# Fitting a nanobody to a NUDIX hydrolase

The nanobody covers a patch of strands, loops and short helices on a NUDIX hydrolase from Streptomycetaceae, where hydrophobic side chains lie among arginines and acidic residues. All structures and binding effects here are computed, and none has been tested experimentally.

Target: MTENETGNEPLPSVGDEVVDGLTRAVVTDVRGGVVWLRHRTGGGTEWPAEDPKRLRIRRTRTEMIAAGDL

Starting nanobody: EVQLLESGGGLVQAGDSLRLSCAASGRTSSIDAMGWFRQAPGKEREFVAAISWSGGTTYYADSVKGRFTISRDNAKNTVYLQMNSLKPEDTAIYYCAAVVSVPSSSSSYPRVDEYWGQGTQVTVSS

A model of the two together, with the target as the first chain:
Amino acid sequence: MTENETGNEPLPSVGDEVVDGLTRAVVTDVRGGVVWLRHRTGGGTEWPAEDPKRLRIRRTRTEMIAAGDL
Amino acid sequence: EVQLLESGGGLVQAGDSLRLSCAASGRTSSIDAMGWFRQAPGKEREFVAAISWSGGTTYYADSVKGRFTISRDNAKNTVYLQMNSLKPEDTAIYYCAAVVSVPSSSSSYPRVDEYWGQGTQVTVSS
């Protein structure tokens, strides 16, 4: 039985606002190397990032909460 | 910092083509992506097209796919938007945008900032 891994991942965390190219999105789930995204506004439709290594963090979850944007 | 300068806007007829350019200057070695947004009178700004710097991946809004083509010249830090088969609905101020890596106080979460140009008017008459 293997313990869950912890540490500094290059992937964003749930609640972070990221960009893919110029498209802003919020991370909704990170599982098995797949990062799920939604737009901050709209219908809440989610999509998997095509290449998670392209994602860049614009604002962390903490900053999103402080701004009232989560 | 990064400054963006758009050019190539103007007045054209429906069906015409137009090519926009956006040149970046300043700390351009950290650009991750560049592209275009537009804003028509009385509407919210909308995404048009983008290109990533390292991989050259292109992104398009559904409303412009097949008509607009984004390209880049990395040596000149410039992106181009070739706009074909223009429609009156394409009338807007077109803004260049760039996403640029910045140092972060947290080593776990590298950050980017967004930079915007002043905009260039594109008007398509019917």

Numbering runs sequentially along each chain, rather than by an antibody scheme. Every candidate edits the nanobody and is compared with the best design so far.

## CDR1 and the charged contacts

Problem: Would the G35->M candidate, edited in CDR1, be preferred over the starting design for engaging the target?

Solution: No, the starting design is predicted to bind better. G35 only grazes target L22, and the methionine version has no reliable pose. There may be too little room for a long side chain.

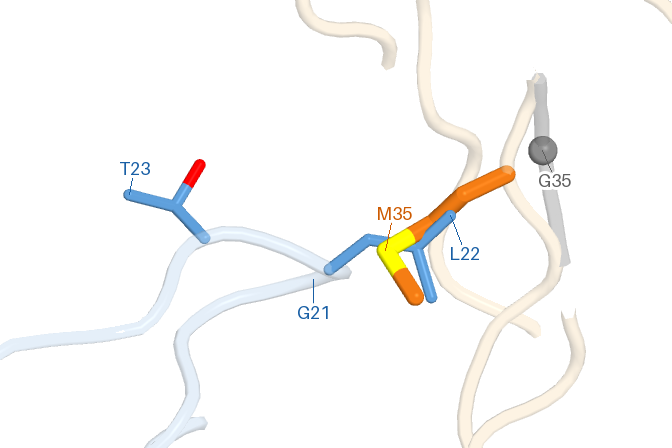
G35->M overlaid on the earlier pose, with the old residue gray, the new one orange and target G21, L22 and T23 blue. Each close-up shows one of several predicted models, with close polar atoms joined by dashes; the description keeps to bonds found in a majority of the models.

Problem: Is binding gained or reduced with E114->N in CDR3?

Solution: Reduced, by prediction. E114 forms salt bridges with target R24 and R58. Neutral asparagine cannot supply that charge, which may explain why the candidate finds no dependable placement.

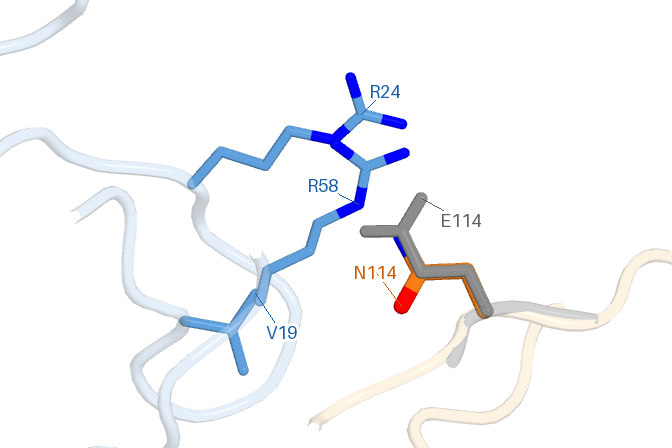
E114->N overlaid on the earlier pose, near target R24 and R58.

Problem: Consider D32->E/A50->L, in CDR1 and CDR2. Does it raise, lower or preserve binding?

Solution: It lowers predicted binding. D32 pairs with target R56, and A50 rests against target L22. Both side chains grow and the pose becomes uncertain, but neither edit can be blamed alone.

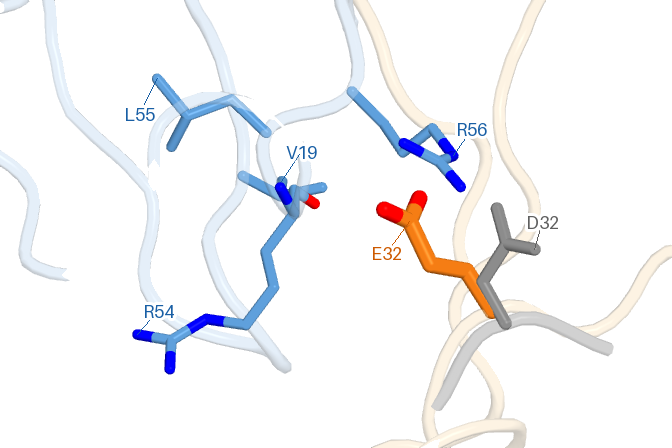
D32->E overlaid on the earlier pose, near target V19, R54 and R56.

Problem: Would D32->Y tighten or loosen the grip on the target?

Solution: Tighten it, in the model. The salt bridge to target R56 gives way to a ring that packs against target V19, G21 and R56, with hydrogen bonds to the backbone of G21 and R54. This broader fit apparently outweighs the lost charge pair and a lost contact between nanobody Y109 and target T60. The edit is kept.

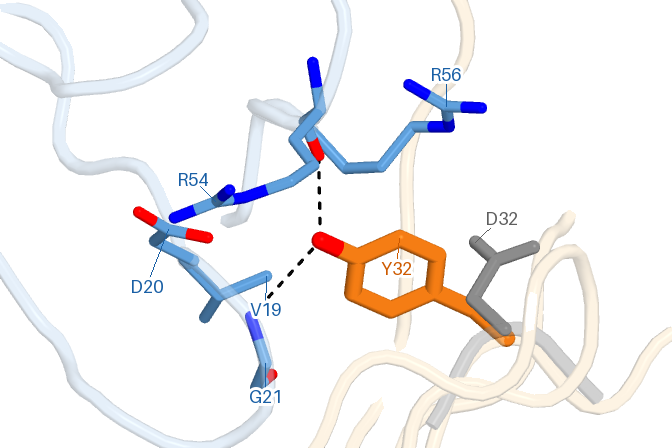
D32->Y with target V19, G21, R54 and R56.

## The strand around target R56 and its neighbors

Problem: Is the nanobody a worse binder after V112->T in CDR3?

Solution: Yes, it is expected to bind worse. V112 lies against target R56 and R58 and makes a backbone hydrogen bond with target I57. Threonine adds another bond to that backbone but loses R58, while nanobody P110 and R111 also lose packing. Nonpolar contact seems worth more here than the extra bond.

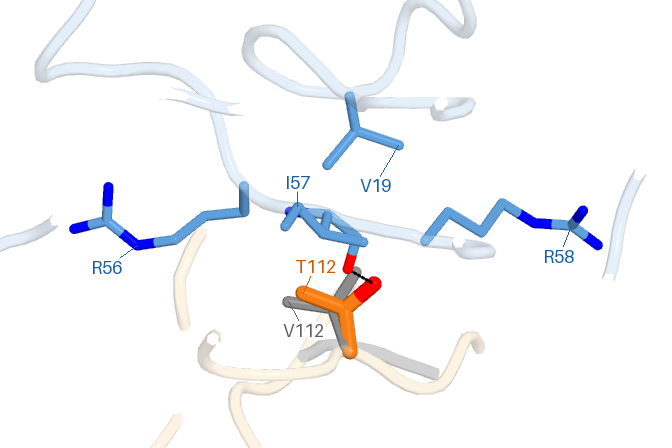
V112->T with target R56, I57 and R58.

Problem: Weaker or stronger: the binder with M34->V/E114->V, in CDR1 and CDR3?

Solution: Much weaker in the prediction, with no trustworthy pose. M34 only brushes target L22, whereas E114 holds target R24 and R58. Losing the acid again is a plausible cause, though the edit at 34 may contribute.

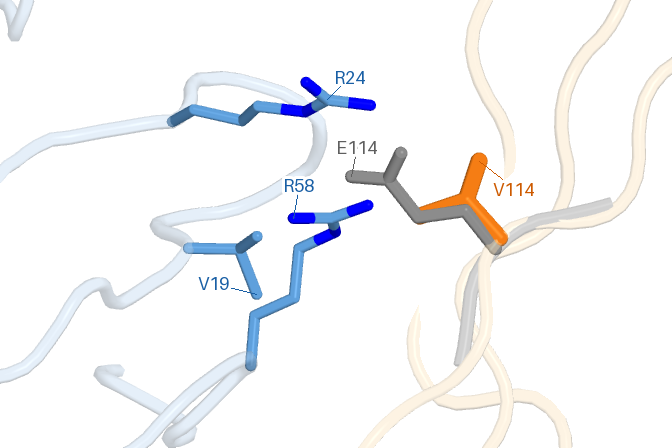
E114->V overlaid on the earlier pose, near target R24 and R58.

Problem: Would Y32->L be preferred over the best design so far?

Solution: No, the tyrosine version is predicted to bind far better. Leucine yields no settled pose. It offers neither a flat ring nor a hydroxyl for the site around target G21, R54 and R56, so hydrophobicity alone seems insufficient.

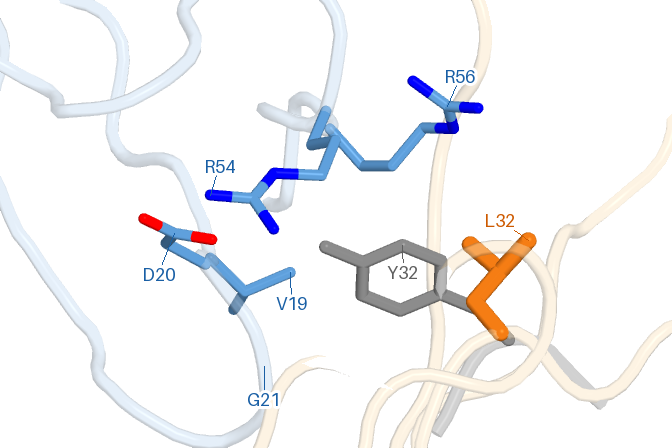
Y32->L with target G21, R54 and R56.

Problem: Is binding gained or reduced with A33->W in CDR1?

Solution: Neither; predicted binding is about the same. Alanine touches target G21, and tryptophan also reaches L22 and R54. However, nanobody Y32 loses its hold on target V19 and G21 while gaining a hydrogen bond to R56. These and other shifts appear to cancel, and A33 stays.

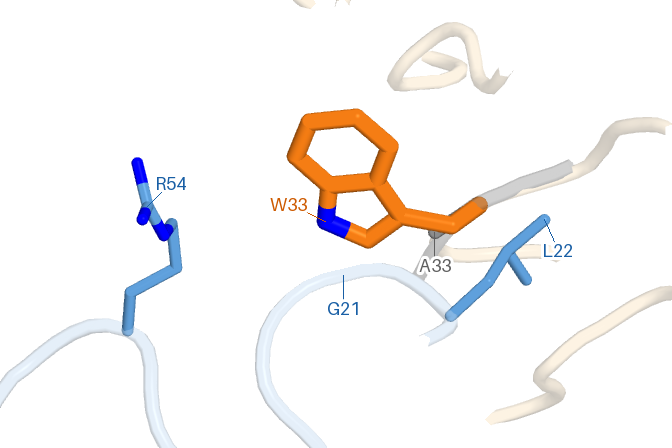
A33->W with target G21, L22 and R54.

Problem: Consider Y32->S/Y109->T, in CDR1 and CDR3. Does it raise, lower or preserve binding?

Solution: It lowers computed binding sharply and leaves the pose unresolved. Two rings disappear, one from target V19, G21 and R56, the other from target P10 and I57. Small polar residues probably cover too little of this surface, although the two effects cannot be separated.

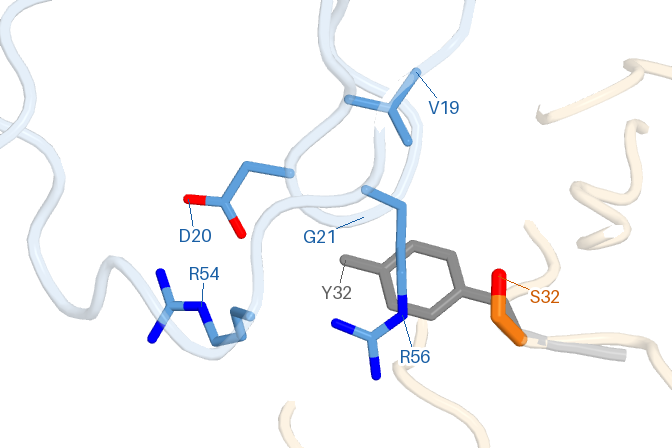
Y32->S overlaid on the earlier pose, near target V19, G21 and R56.

## The CDR2 edge and target E63

Problem: Would T57->W in CDR2 tighten or loosen the grip?

Solution: Loosen it greatly, according to the model. Nanobody T57 hardly reaches target R54, yet tryptophan leaves no convincing pose. So faint a contact does not explain the loss.

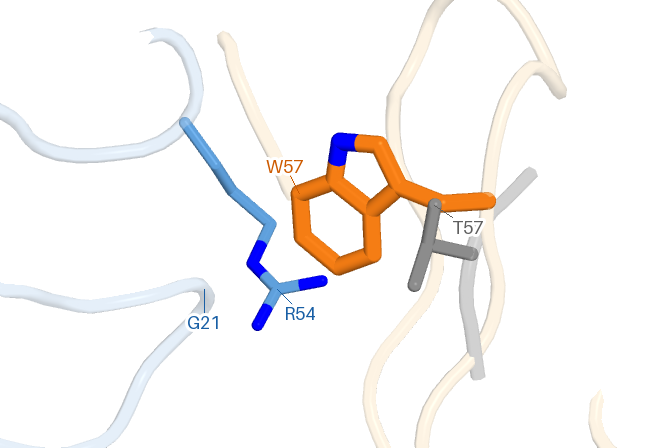
T57->W with target G21 and R54.

Problem: Is the nanobody a worse binder after T57->E?

Solution: Yes, far worse by prediction. An acid near target R54 could in principle form a salt bridge, but no reliable complex emerges. Since two very different replacements fare alike, threonine may support the shape of CDR2.

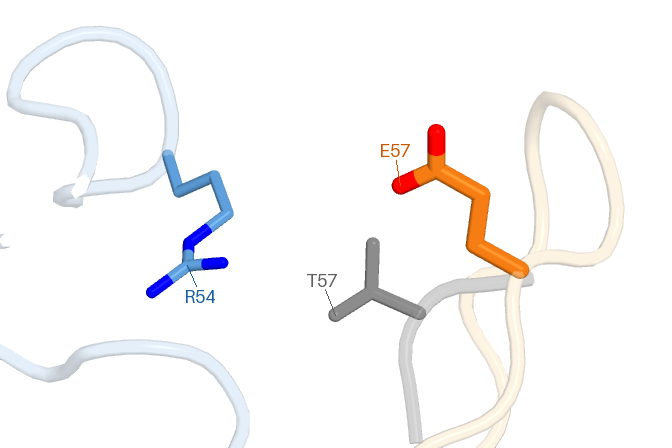
T57->E with target R54.

Problem: Weaker or stronger: the binder with R111->Q in CDR3?

Solution: Weaker, as modelled. R111 lies against target I57 and forms a salt bridge with E63 in a target helix. Glutamine is shorter and uncharged, which likely costs that pairing, and its placement is uncertain.

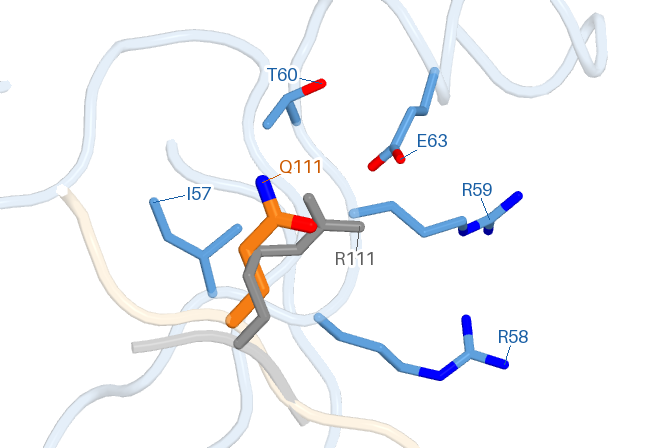
R111->Q with target I57 and E63.

## The target loops at L22 and P10

Problem: Would V99->A in CDR3 be preferred over the best design so far?

Solution: Yes, it is predicted to bind far better. Valine presses on target L22, which alanine only skims. Nanobody A33 now reaches L22, and Y109 gains a hydrogen bond to the backbone of target P52, although V112 loses target R58. Removing bulk may let the surfaces settle together. The edit is kept.

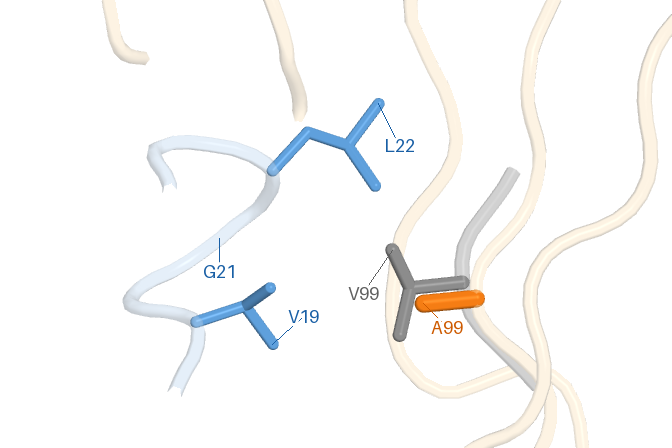
V99->A with target V19, G21 and L22.

Problem: Is binding gained or reduced with S52->Y/Y109->V, in CDR2 and CDR3?

Solution: Gained, in the prediction. Nanobody S52 has no lasting contact, whereas tyrosine packs against target D20, G21 and R54 and hydrogen-bonds to D20 and R54. Nanobody Y59 trades its earlier D20 contacts for hydrogen bonds to the backbone of target D20, L22 and T23.

At 109, valine retains packing with target P10, L11, P12 and I57 but gives up L55 and the hydrogen bonds to the P52 and L55 backbone. Neither edit is tested alone, so they share the credit, and both carry forward.

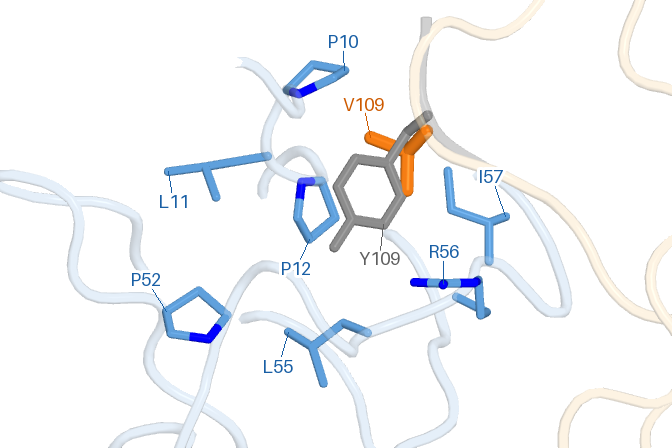
Y109->V with target P10, L11, P12, L55 and I57.

Problem: Consider V109->A. Does it raise, lower or preserve binding?

Solution: It lowers expected binding substantially. Alanine still touches target L11, P12 and I57 but no longer P10, and nanobody Y32 and Y59 also lose contacts. This hydrophobic patch seems to need more than a methyl group.

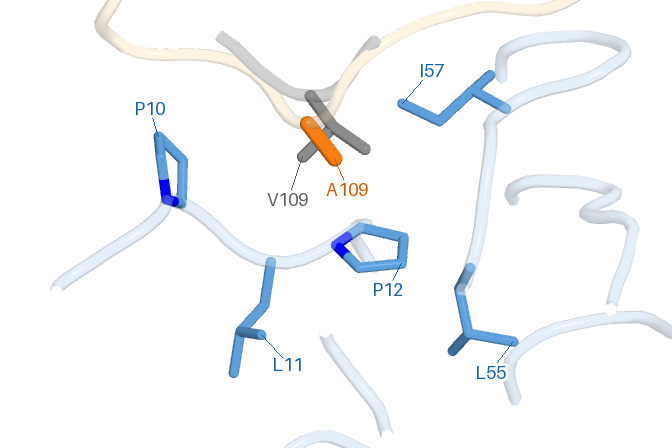
V109->A with target P10, L11, P12 and I57.

## The flanks of CDR2 and CDR3

Problem: Would T57->I tighten or loosen the grip?

Solution: Loosen it markedly, by prediction. Neither side chain keeps a steady target contact. Nanobody A97 gains target L22, but Y32 loses target V19, and Y59 loses target G21 and its bond to the D20 backbone. The effect looks indirect, again consistent with threonine supporting CDR2.

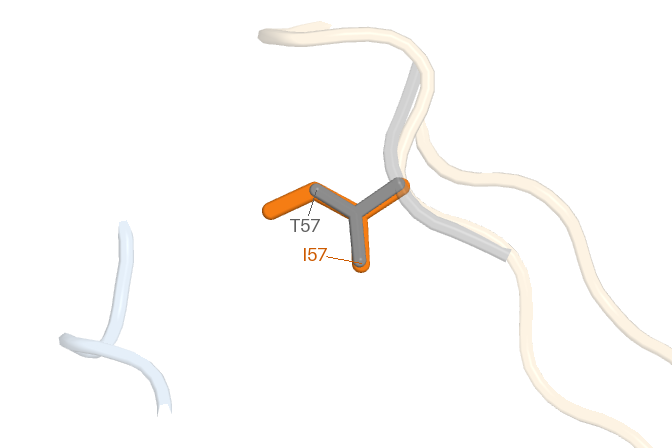
T57->I, with the earlier binder overlaid on the new pose.

Problem: Is the nanobody a worse binder after P110->K in CDR3?

Solution: Yes, the model has it binding worse. Lysine keeps proline's packing against target R56 and its backbone hydrogen bond with target I57, but brings a positive charge close to R56. Repulsion and lost loop rigidity could both contribute. Nanobody Y59 also loses a hydrogen bond to target T23.

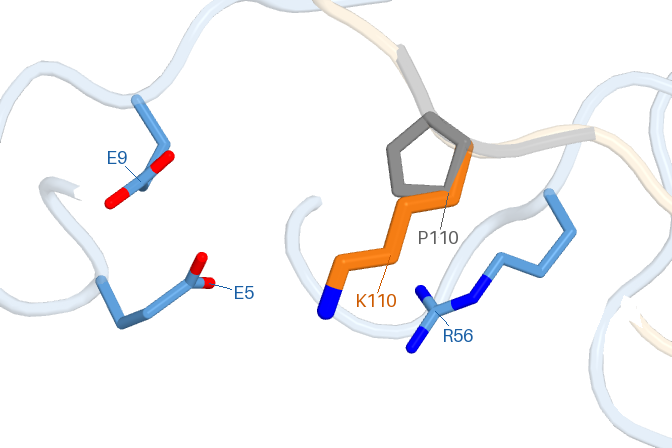
P110->K with target E5, E9 and R56.

## What this target wants

The best design overall carries D32->Y/S52->Y/V99->A/Y109->V. It has a confidently modelled interface and is predicted to bind far better than the start.

Final nanobody: EVQLLESGGGLVQAGDSLRLSCAASGRTSSIYAMGWFRQAPGKEREFVAAIYWSGGTTYYADSVKGRFTISRDNAKNTVYLQMNSLKPEDTAIYYCAAAVSVPSSSSSVPRVDEYWGQGTQVTVSS

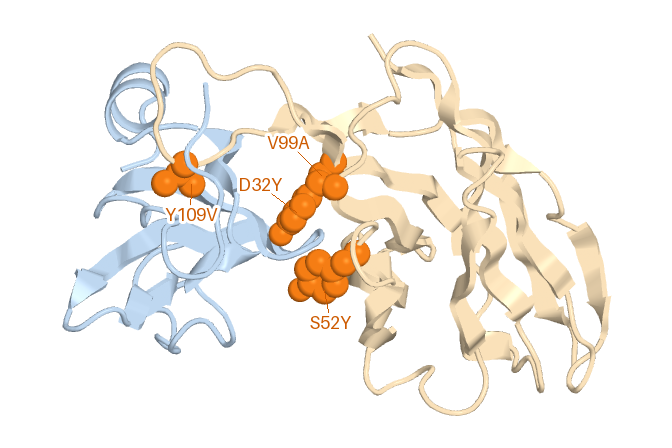
The final complex, with the target pale blue, the nanobody pale orange and the changed side chains as orange spheres.

The predictions favor tyrosines around the target's V19–T23 stretch, R54 and R56, where they combine packing with hydrogen bonds. The evidence is clearest for nanobody Y32; Y52 arrives only with a second edit, and Y59 is never varied. Target L22 meets nanobody A33, F37 and A50, and small residues are favored nearby at 35 and 99. Tryptophan at 33 brings no net gain.

In CDR3, the models favor a hydrophobic residue larger than alanine at 109, against target P10–P12 and I57. P110 and V112 supply nonpolar packing on target R56 and backbone bonds to I57. Two charged anchors complete the interface: nanobody R111 for target E63, and nanobody E114 for target R24 and R58.

The predictions argue against neutralizing those anchors, crowding target L22, making nanobody position 112 polar or placing a positive charge at 110. They also favor keeping nanobody T57, even though it makes almost no contact.